# Nanobody designs against HesB

The target is the Fe-S cluster assembly protein HesB from Bacilli.

Target sequence: MNITNEAIDFMKDALVEEEIKSVRICTEAGCCGPTLGLIVAAPEATDDVKDFNGLTFAVANDAEAMAENVTLDVESTEDGVSLVLRGLQQTC

Starting nanobody, numbered sequentially along the chain: QVQLQESGGGLVQAGGSLRLSCAASGSSIENLDVGWYRQAPGKQREFVAISAIDFNLLAGSVKGRFTISRDNAKNTVYLQMNSLEPEDTAVYYCNVGFRGRTYWGQGTQVTVSA

Computed backbone of the complex, before any changes:
């Protein structure tokens, strides 16, 4: 799983008052089958952990395949910026 | 300009449930991230959740108890709070970023009694 510099900055700003600067990526049930869920929590022992300039990302074992080619990015429009997961496949 | 109004707070006993609403006006939230934060008296504001377009981000302390959802047709984001505990007592705020500014609602009080 990849994260762009813009998304790192967005996440740091969203979590500026939090002591935990770590995000776990897990599978969750979605309306179209399994999807990715993101949780502000410390890594677990079996997570695949990467640090991005003070923001830690931990991919849970059961999410590794789904997250492999996924990028957490920011999409800019005239109205603002928003977080997106690029490359996430959903079959609705 | 975007205006946000939280509602749905109140007094509830431990183990109970509340659903908070964050109704937006002035712009559509369809392509915007909407966040929930809370602040208890004498404490720093704490992150609760963000409803993003393709996913949600939750605080670990509320995972499994709180669910965030959105209804773009009503321009509203919901925070469903289950299994409430006294430590969830706080004023809950929603926010949104729009055209380089962050807009906050006035907050709704949630009080959980033992």
């Amino acid at each position: 799983m990849n994260i762009t510099n813009e998304a790192i900055d967005f996440m740091k700003d969203a979590l500026v008052e939090e002591e935990i600067k770590s995000v776990r990526i897990c599978t969750e049930a979605g309306c179209c089958g399994p999807t990715l869920g993101l949780i502000v929590a410390a890594p677990e022992a079996t997570d695949d952990v990467k640090d991005f300039n003070g923001l830690t990302f931990a991919v849970a074992n059961d999410a590794e395949a789904m997250a492999e080619n996924v990028t957490l990015d920011v999409e800019s429009t005239e109205d603002g910026v928003s977080l997106v997961l690029r490359g996430l496949q959903q079959t609705c | 300009q975007v205006q946000l109004q939280e509602s749905g707070g109140g007094l509830v006993q431990a183990g109970g449930s509340l659903r908070l609403s964050c109704a937006a006006s002035g712009s559509s939230i369809e392509n915007l991230d909407v966040g929930w934060y809370r602040q208890a008296p004498g404490k720093q504001r704490e992150f609760v959740a963000i409803s993003a377009i393709d996913f949600n981000l939750l605080a670990g302390s509320v995972k499994g108890r709180f669910t965030i959802s959105r209804d773009n047709a009503k321009n509203t984001v919901y925070l469903q709070m289950n299994s409430l505990e006294p430590e969830d007592t706080a004023v809950y705020y929603c926010n949104v970023g729009f055209r380089g500014r962050t807009y906050w609602g006035q907050g709704t009080q949630v009080t959980v009694s033992a």

Every structure and binding outcome described here is a computational prediction, not a measurement.

## Design 1: L57W/L58A

What happens when CDR2 gains a tryptophan beside an alanine?

Result: Binding is predicted to weaken greatly. Leu57 rests against target Met11 and the Leu38–Val40 strand, whereas Trp57 leaves Ile39 and Val40 and reaches helix residues Phe10, Ala14 and Leu15. Ala58 keeps the backbone hydrogen bonds to target Leu38 and Val40. The bulky ring may fit poorly, but neither substitution is isolated. The starting design remains the parent.

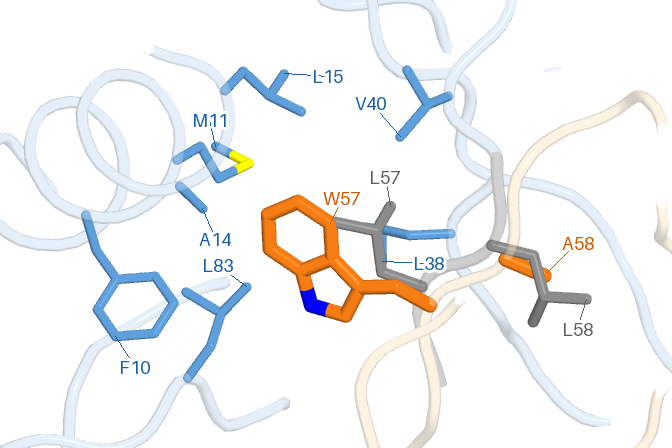
L57W/L58A near target Phe10, Met11, Leu38 and Val40, with old side chains gray, new ones orange and target residues blue. The close-ups each come from a single predicted structure, whose polar contacts are dashed; a bond that most other predictions lack is treated as absent in the text.

## Design 2: I50V/L57W

How does Trp57 fare with a smaller residue at CDR2 position 50?

Result: This pair is also predicted to weaken binding greatly. Val50 gives up a marginal contact with target Ala14, Trp57 again shifts toward the helix, and binder Tyr37 loses its hydrogen bond to the Ala14 backbone. As the shared substitution, tryptophan is the likelier cause.

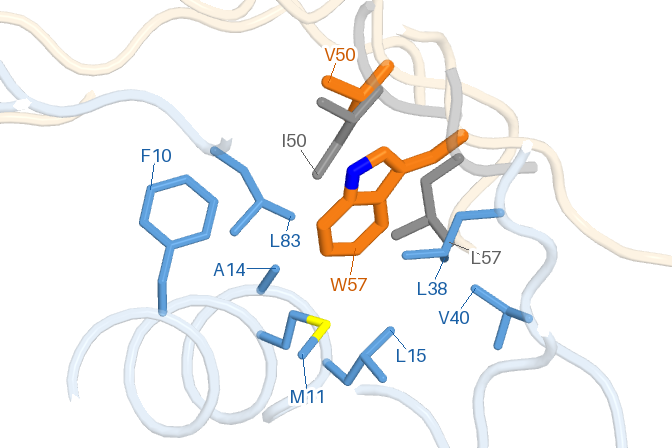
I50V/L57W near target Phe10, Met11, Ala14 and Leu38.

## Design 3: D33H/A59M

What do histidine in CDR1 and methionine in CDR2 do together?

Result: They are predicted to weaken binding. His33 still meets target Phe10 but loses Asp33's contact with Ser82 and hydrogen bond to the Leu83 backbone. Met59 settles against target Glu18 and Val40, while binder Asn56 loses its backbone bond to Leu38. Either substitution could be responsible.

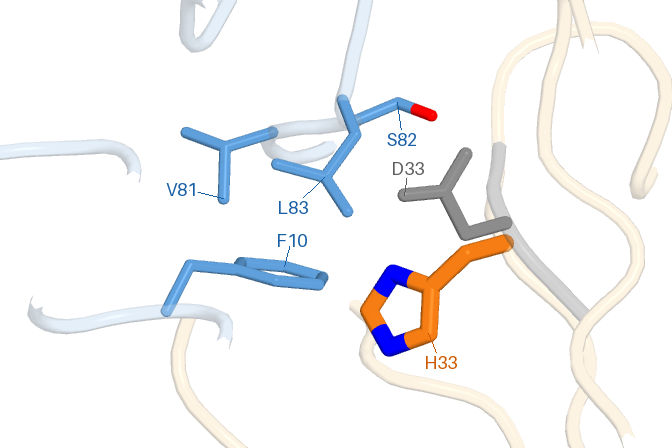
D33H near target Phe10, Val81, Ser82 and Leu83.

## Design 4: N31Q

Does a longer amide in CDR1 matter?

Result: Predicted binding is about the same. Asn31 hydrogen-bonds through its backbone to target Ser82, which Gln31 only grazes, so that bond seems dispensable.

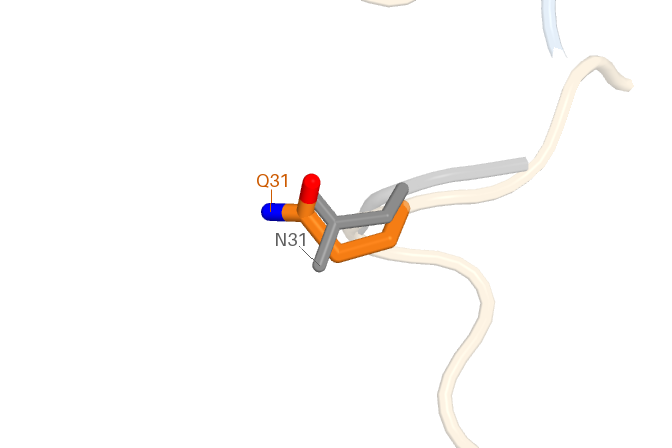
N31Q, with no target residue close enough to be drawn.

## Design 5: F55I

What follows from replacing a CDR2 ring with a branched chain?

Result: Little change in binding is predicted. Phe55 lies among target Leu38, Leu72 and Leu83–Leu85. Ile55 trades Leu72 and Val84 for Leu36 and Gly37, suggesting that this hydrophobic patch does not require an aromatic ring.

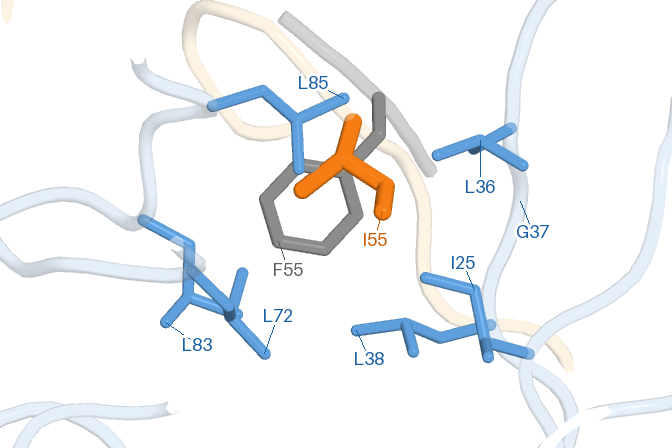
F55I near target Leu36, Leu38, Leu72, Leu83 and Leu85.

## Design 6: G97P

How does a rigid proline affect CDR3?

Result: It leaves predicted binding essentially unchanged. Gly97 only brushes target Asp79, and Pro97 has no consistent partner. Binder Arg99 loses a hydrogen bond to the target's Glu78 backbone, apparently at little cost.

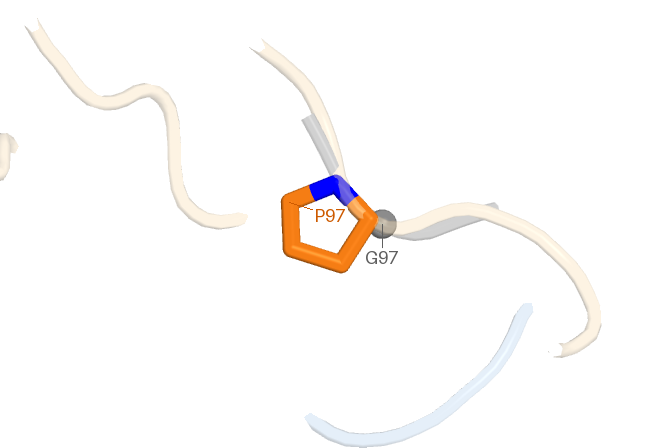
G97P, with no target residue close enough to be drawn.

## Design 7: N31A

What if CDR1 position 31 loses its amide altogether?

Result: Binding is predicted to hold steady. Ala31 keeps the bond to target Ser82, which needs only the binder's backbone. The side chain seems to matter little.

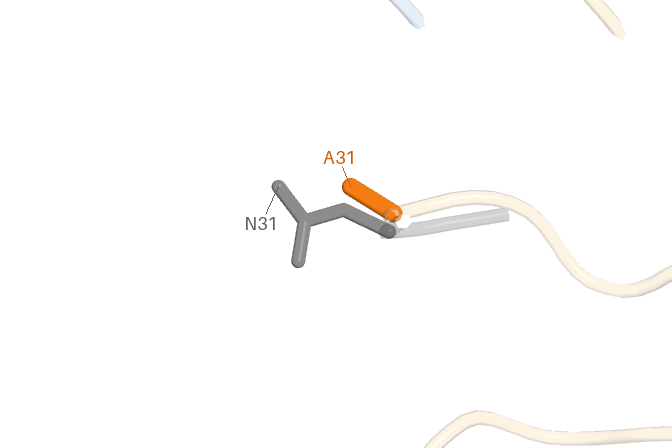
N31A, with no target residue close enough to be drawn.

## Design 8: A52N

What does a larger, polar residue do at CDR2 position 52?

Result: A large weakening of binding is predicted. Ala52 sits lightly against target Leu83. Asn52 hydrogen-bonds to that residue's backbone, but binder Asp54 loses its bond to the Leu85 backbone. The extra bulk may push the loop out of position.

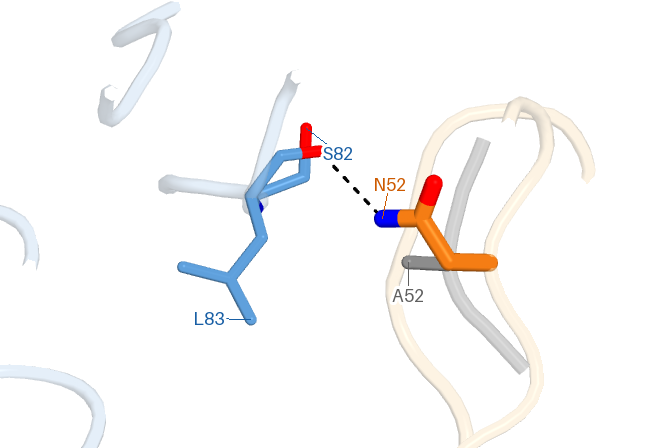
A52N near target Ser82 and Leu83.

## Design 9: L58I

Does moving a side-chain branch in CDR2 make a difference?

Result: The substitution is predicted to strengthen binding. Ile58 retains the backbone bonds to target Leu38 and Val40 and adds side-chain contact with Ile39. Beta-branched residues favor extended backbones, which plausibly suits this strand pairing, although binder Asn56 loses its bond to Leu38. This design becomes the parent.

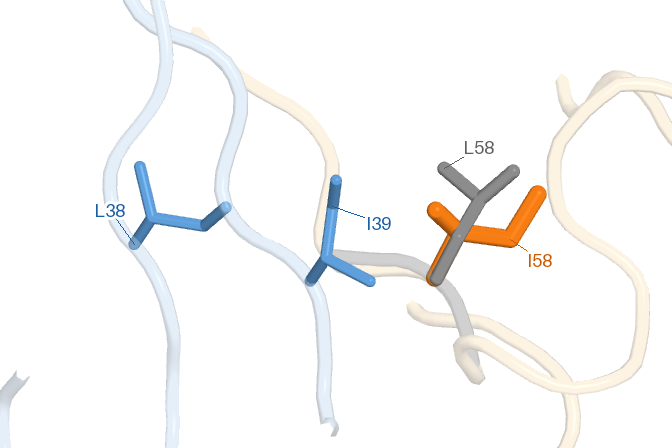
L58I near target Leu38 and Ile39.

## Design 10: A52V/F55V

How do two valines fare in CDR2?

Result: Together they are predicted to weaken binding greatly. Val52 presses on target Phe10 and Leu83, Val55 lets go of Leu72 and Val84, and binder Asp33 loses its bond to the Leu83 backbone. Given A52N, crowding at position 52 is a reasonable suspect.

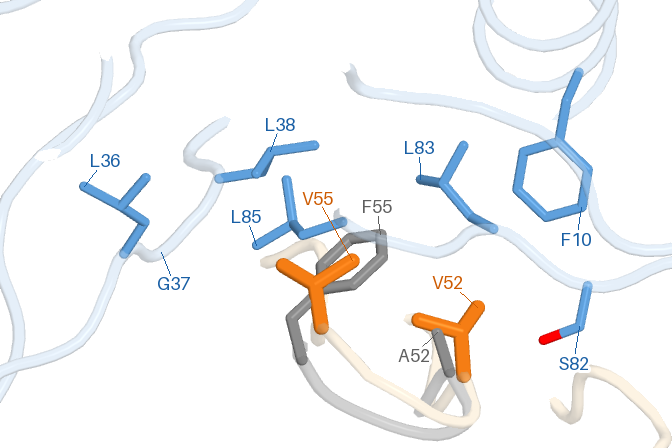
A52V/F55V near target Phe10, Leu38, Leu83 and Leu85.

## Design 11: L57M

What does a flexible methionine do at CDR2 position 57?

Result: Predicted binding hardly moves. Met57 loses target Ile39 but covers Met11, Leu38 and Val40 as leucine does, probably filling the same hydrophobic space.

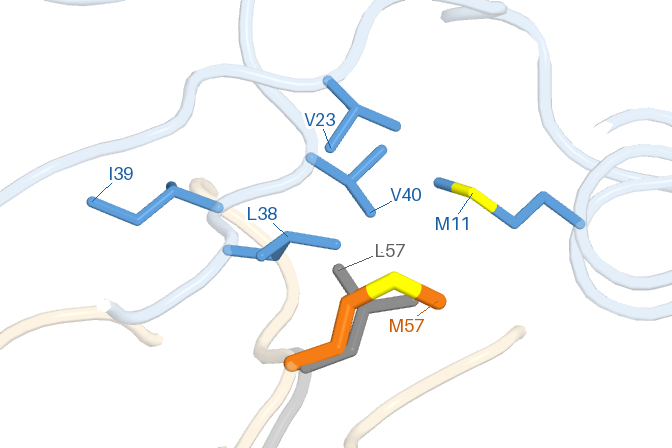
L57M near target Met11, Leu38, Ile39 and Val40.

## Design 12: D54N

What happens when CDR2 position 54 loses its charge?

Result: Stronger binding is predicted. Asn54 keeps the hydrogen bond to the target's Leu85 backbone and now also nestles against that residue, while binder Asn56 regains its bond to Leu38. A neutral amide is probably easier to bury beside leucine than a carboxylate. The new parent carries D54N/L58I.

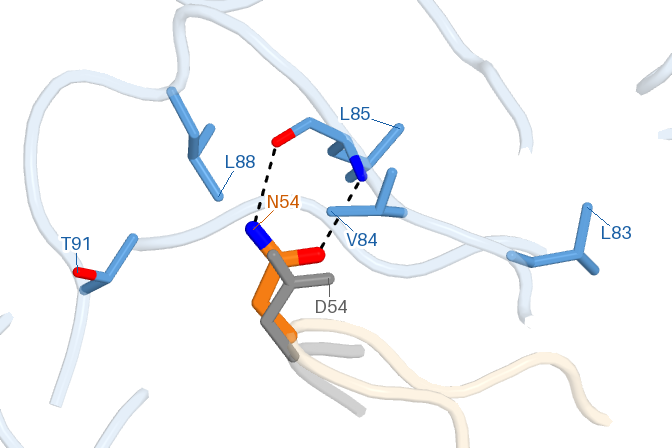
D54N near target Leu83, Val84 and Leu85.

## Design 13: F55V

How does Val55 behave on its own?

Result: It is predicted to leave binding about the same. Val55 drops target Leu72 and Val84 but keeps Leu38, Leu83 and Leu85, and binder Ile53 gains contact with Glu75. This further implicates Val52 in design 10, although the parents differ.

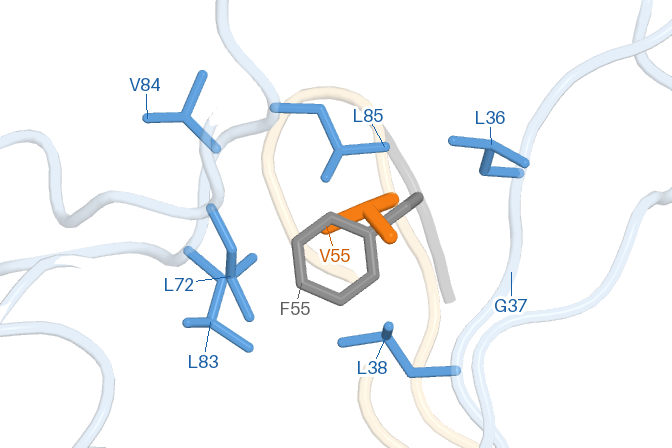
F55V near target Leu38, Leu72, Leu83 and Leu85.

## Design 14: L57V

What if the side chain at CDR2 position 57 is shortened?

Result: No appreciable change in binding is predicted. Val57 keeps target Leu38 but no longer reaches Met11, Ile39 or Val40, so leucine's extra reach appears optional.

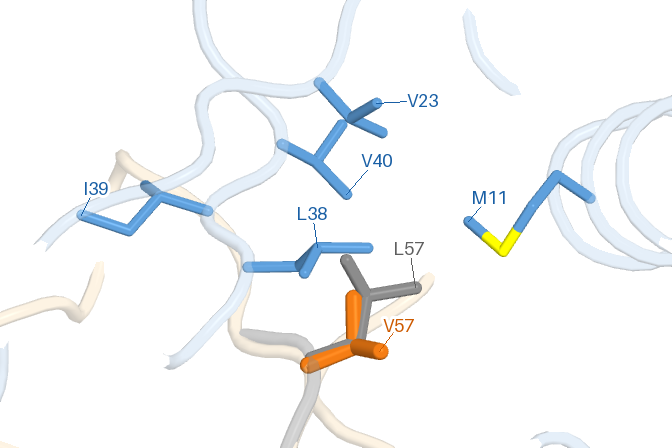
L57V near target Met11, Leu38, Ile39 and Val40.

## Design 15: I53L/L57I

What comes of exchanging leucine and isoleucine within CDR2?

Result: Binding is predicted to stay level. Ile53 leans on target Ser82, while Leu53 also meets Glu75 and Val84 and bonds backbone to backbone with Leu83. Ile57 keeps target Met11 and Leu38 but loses Ile39 and Val40. The effects may cancel, or both may be small.

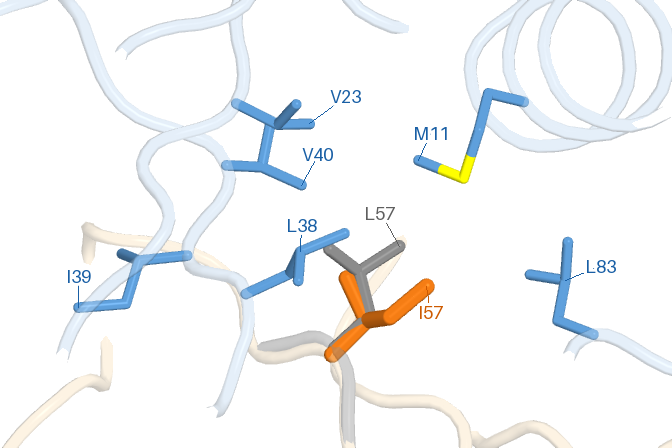
L57I near target Met11, Leu38, Ile39 and Val40.

## Design 16: D33P/F55V

How does a CDR1 proline combine with Val55?

Result: The pair is predicted to strengthen binding. Pro33 gives up the hydrogen bond to the target's Leu83 backbone but fits against Phe10 and Val81 as well as Ser82. Val55 makes the same contacts as in design 13, and binder Arg45 regains a salt bridge with target Glu17. Since F55V alone is neutral on this parent, the gain points to proline, whose compact, nonpolar ring may suit this patch. Both substitutions join the parent.

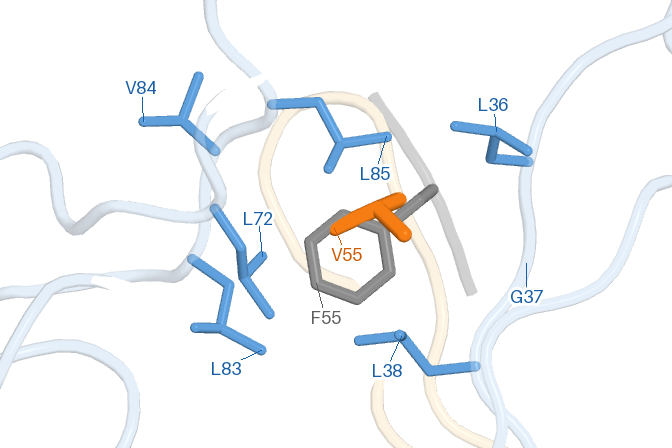
F55V near target Leu38, Leu72, Leu83 and Leu85.

## Design 17: L32F

What does an aromatic ring do at CDR1 position 32?

Result: Weaker binding is predicted. Leu32 touches target Asp79 and Gly80, but Phe32 keeps only Asp79, and binder Pro33 loses Val81. The ring may hold CDR1 away from the target. The parent stands.

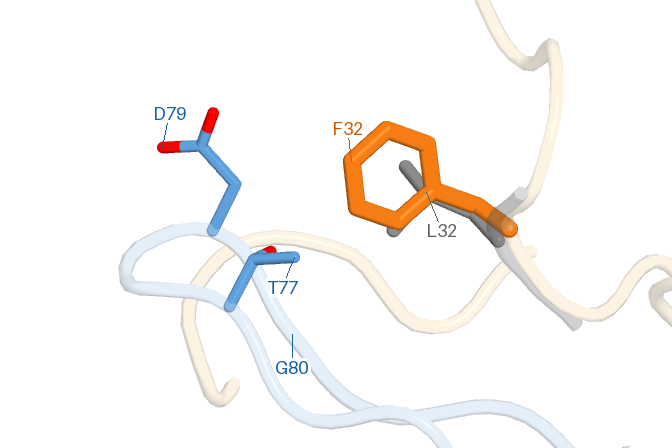
L32F near target Thr77, Asp79 and Gly80.

## The best design

Design 16, carrying D33P/D54N/F55V/L58I, is the best overall. It is predicted to bind far more strongly than the starting nanobody, with a confidently modelled interface.

Its sequence: QVQLQESGGGLVQAGGSLRLSCAASGSSIENLPVGWYRQAPGKQREFVAISAINVNLIAGSVKGRFTISRDNAKNTVYLQMNSLEPEDTAVYYCNVGFRGRTYWGQGTQVTVSA

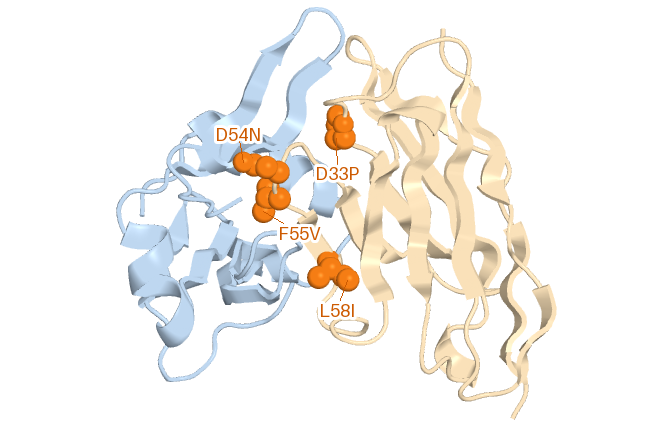
The whole final complex, with the target pale blue, the binder pale orange and side chains that differ from the start as orange spheres.

## What HesB wants from a binder

The predictions favor a CDR2 that hydrogen-bonds to two target strands: binder positions 56, 58 and 60 pair with Leu38 and Val40, and positions 53 and 54 with Leu83 and Leu85. Isoleucine is preferred at 58, neutral asparagine at 54 and small alanine at 52. Hydrophobic residues of several sizes serve at 55 (phenylalanine, isoleucine, valine) and 57 (leucine, methionine, valine, isoleucine).

In CDR1, the predictions favor proline at 33 against target Phe10 and Val81, and leucine at 32. Binder positions 31 and 97 appear tolerant. Around this core, binder Phe47 covers target Leu15 and Val40, while Arg45, Lys63 and Arg99 form salt bridges with target Glu17, Glu28 and Asp79, respectively, though none of these four binder residues is varied.

The predictions argue against larger residues at 52 and phenylalanine at 32, and probably against tryptophan at 57, which is only tested alongside other substitutions.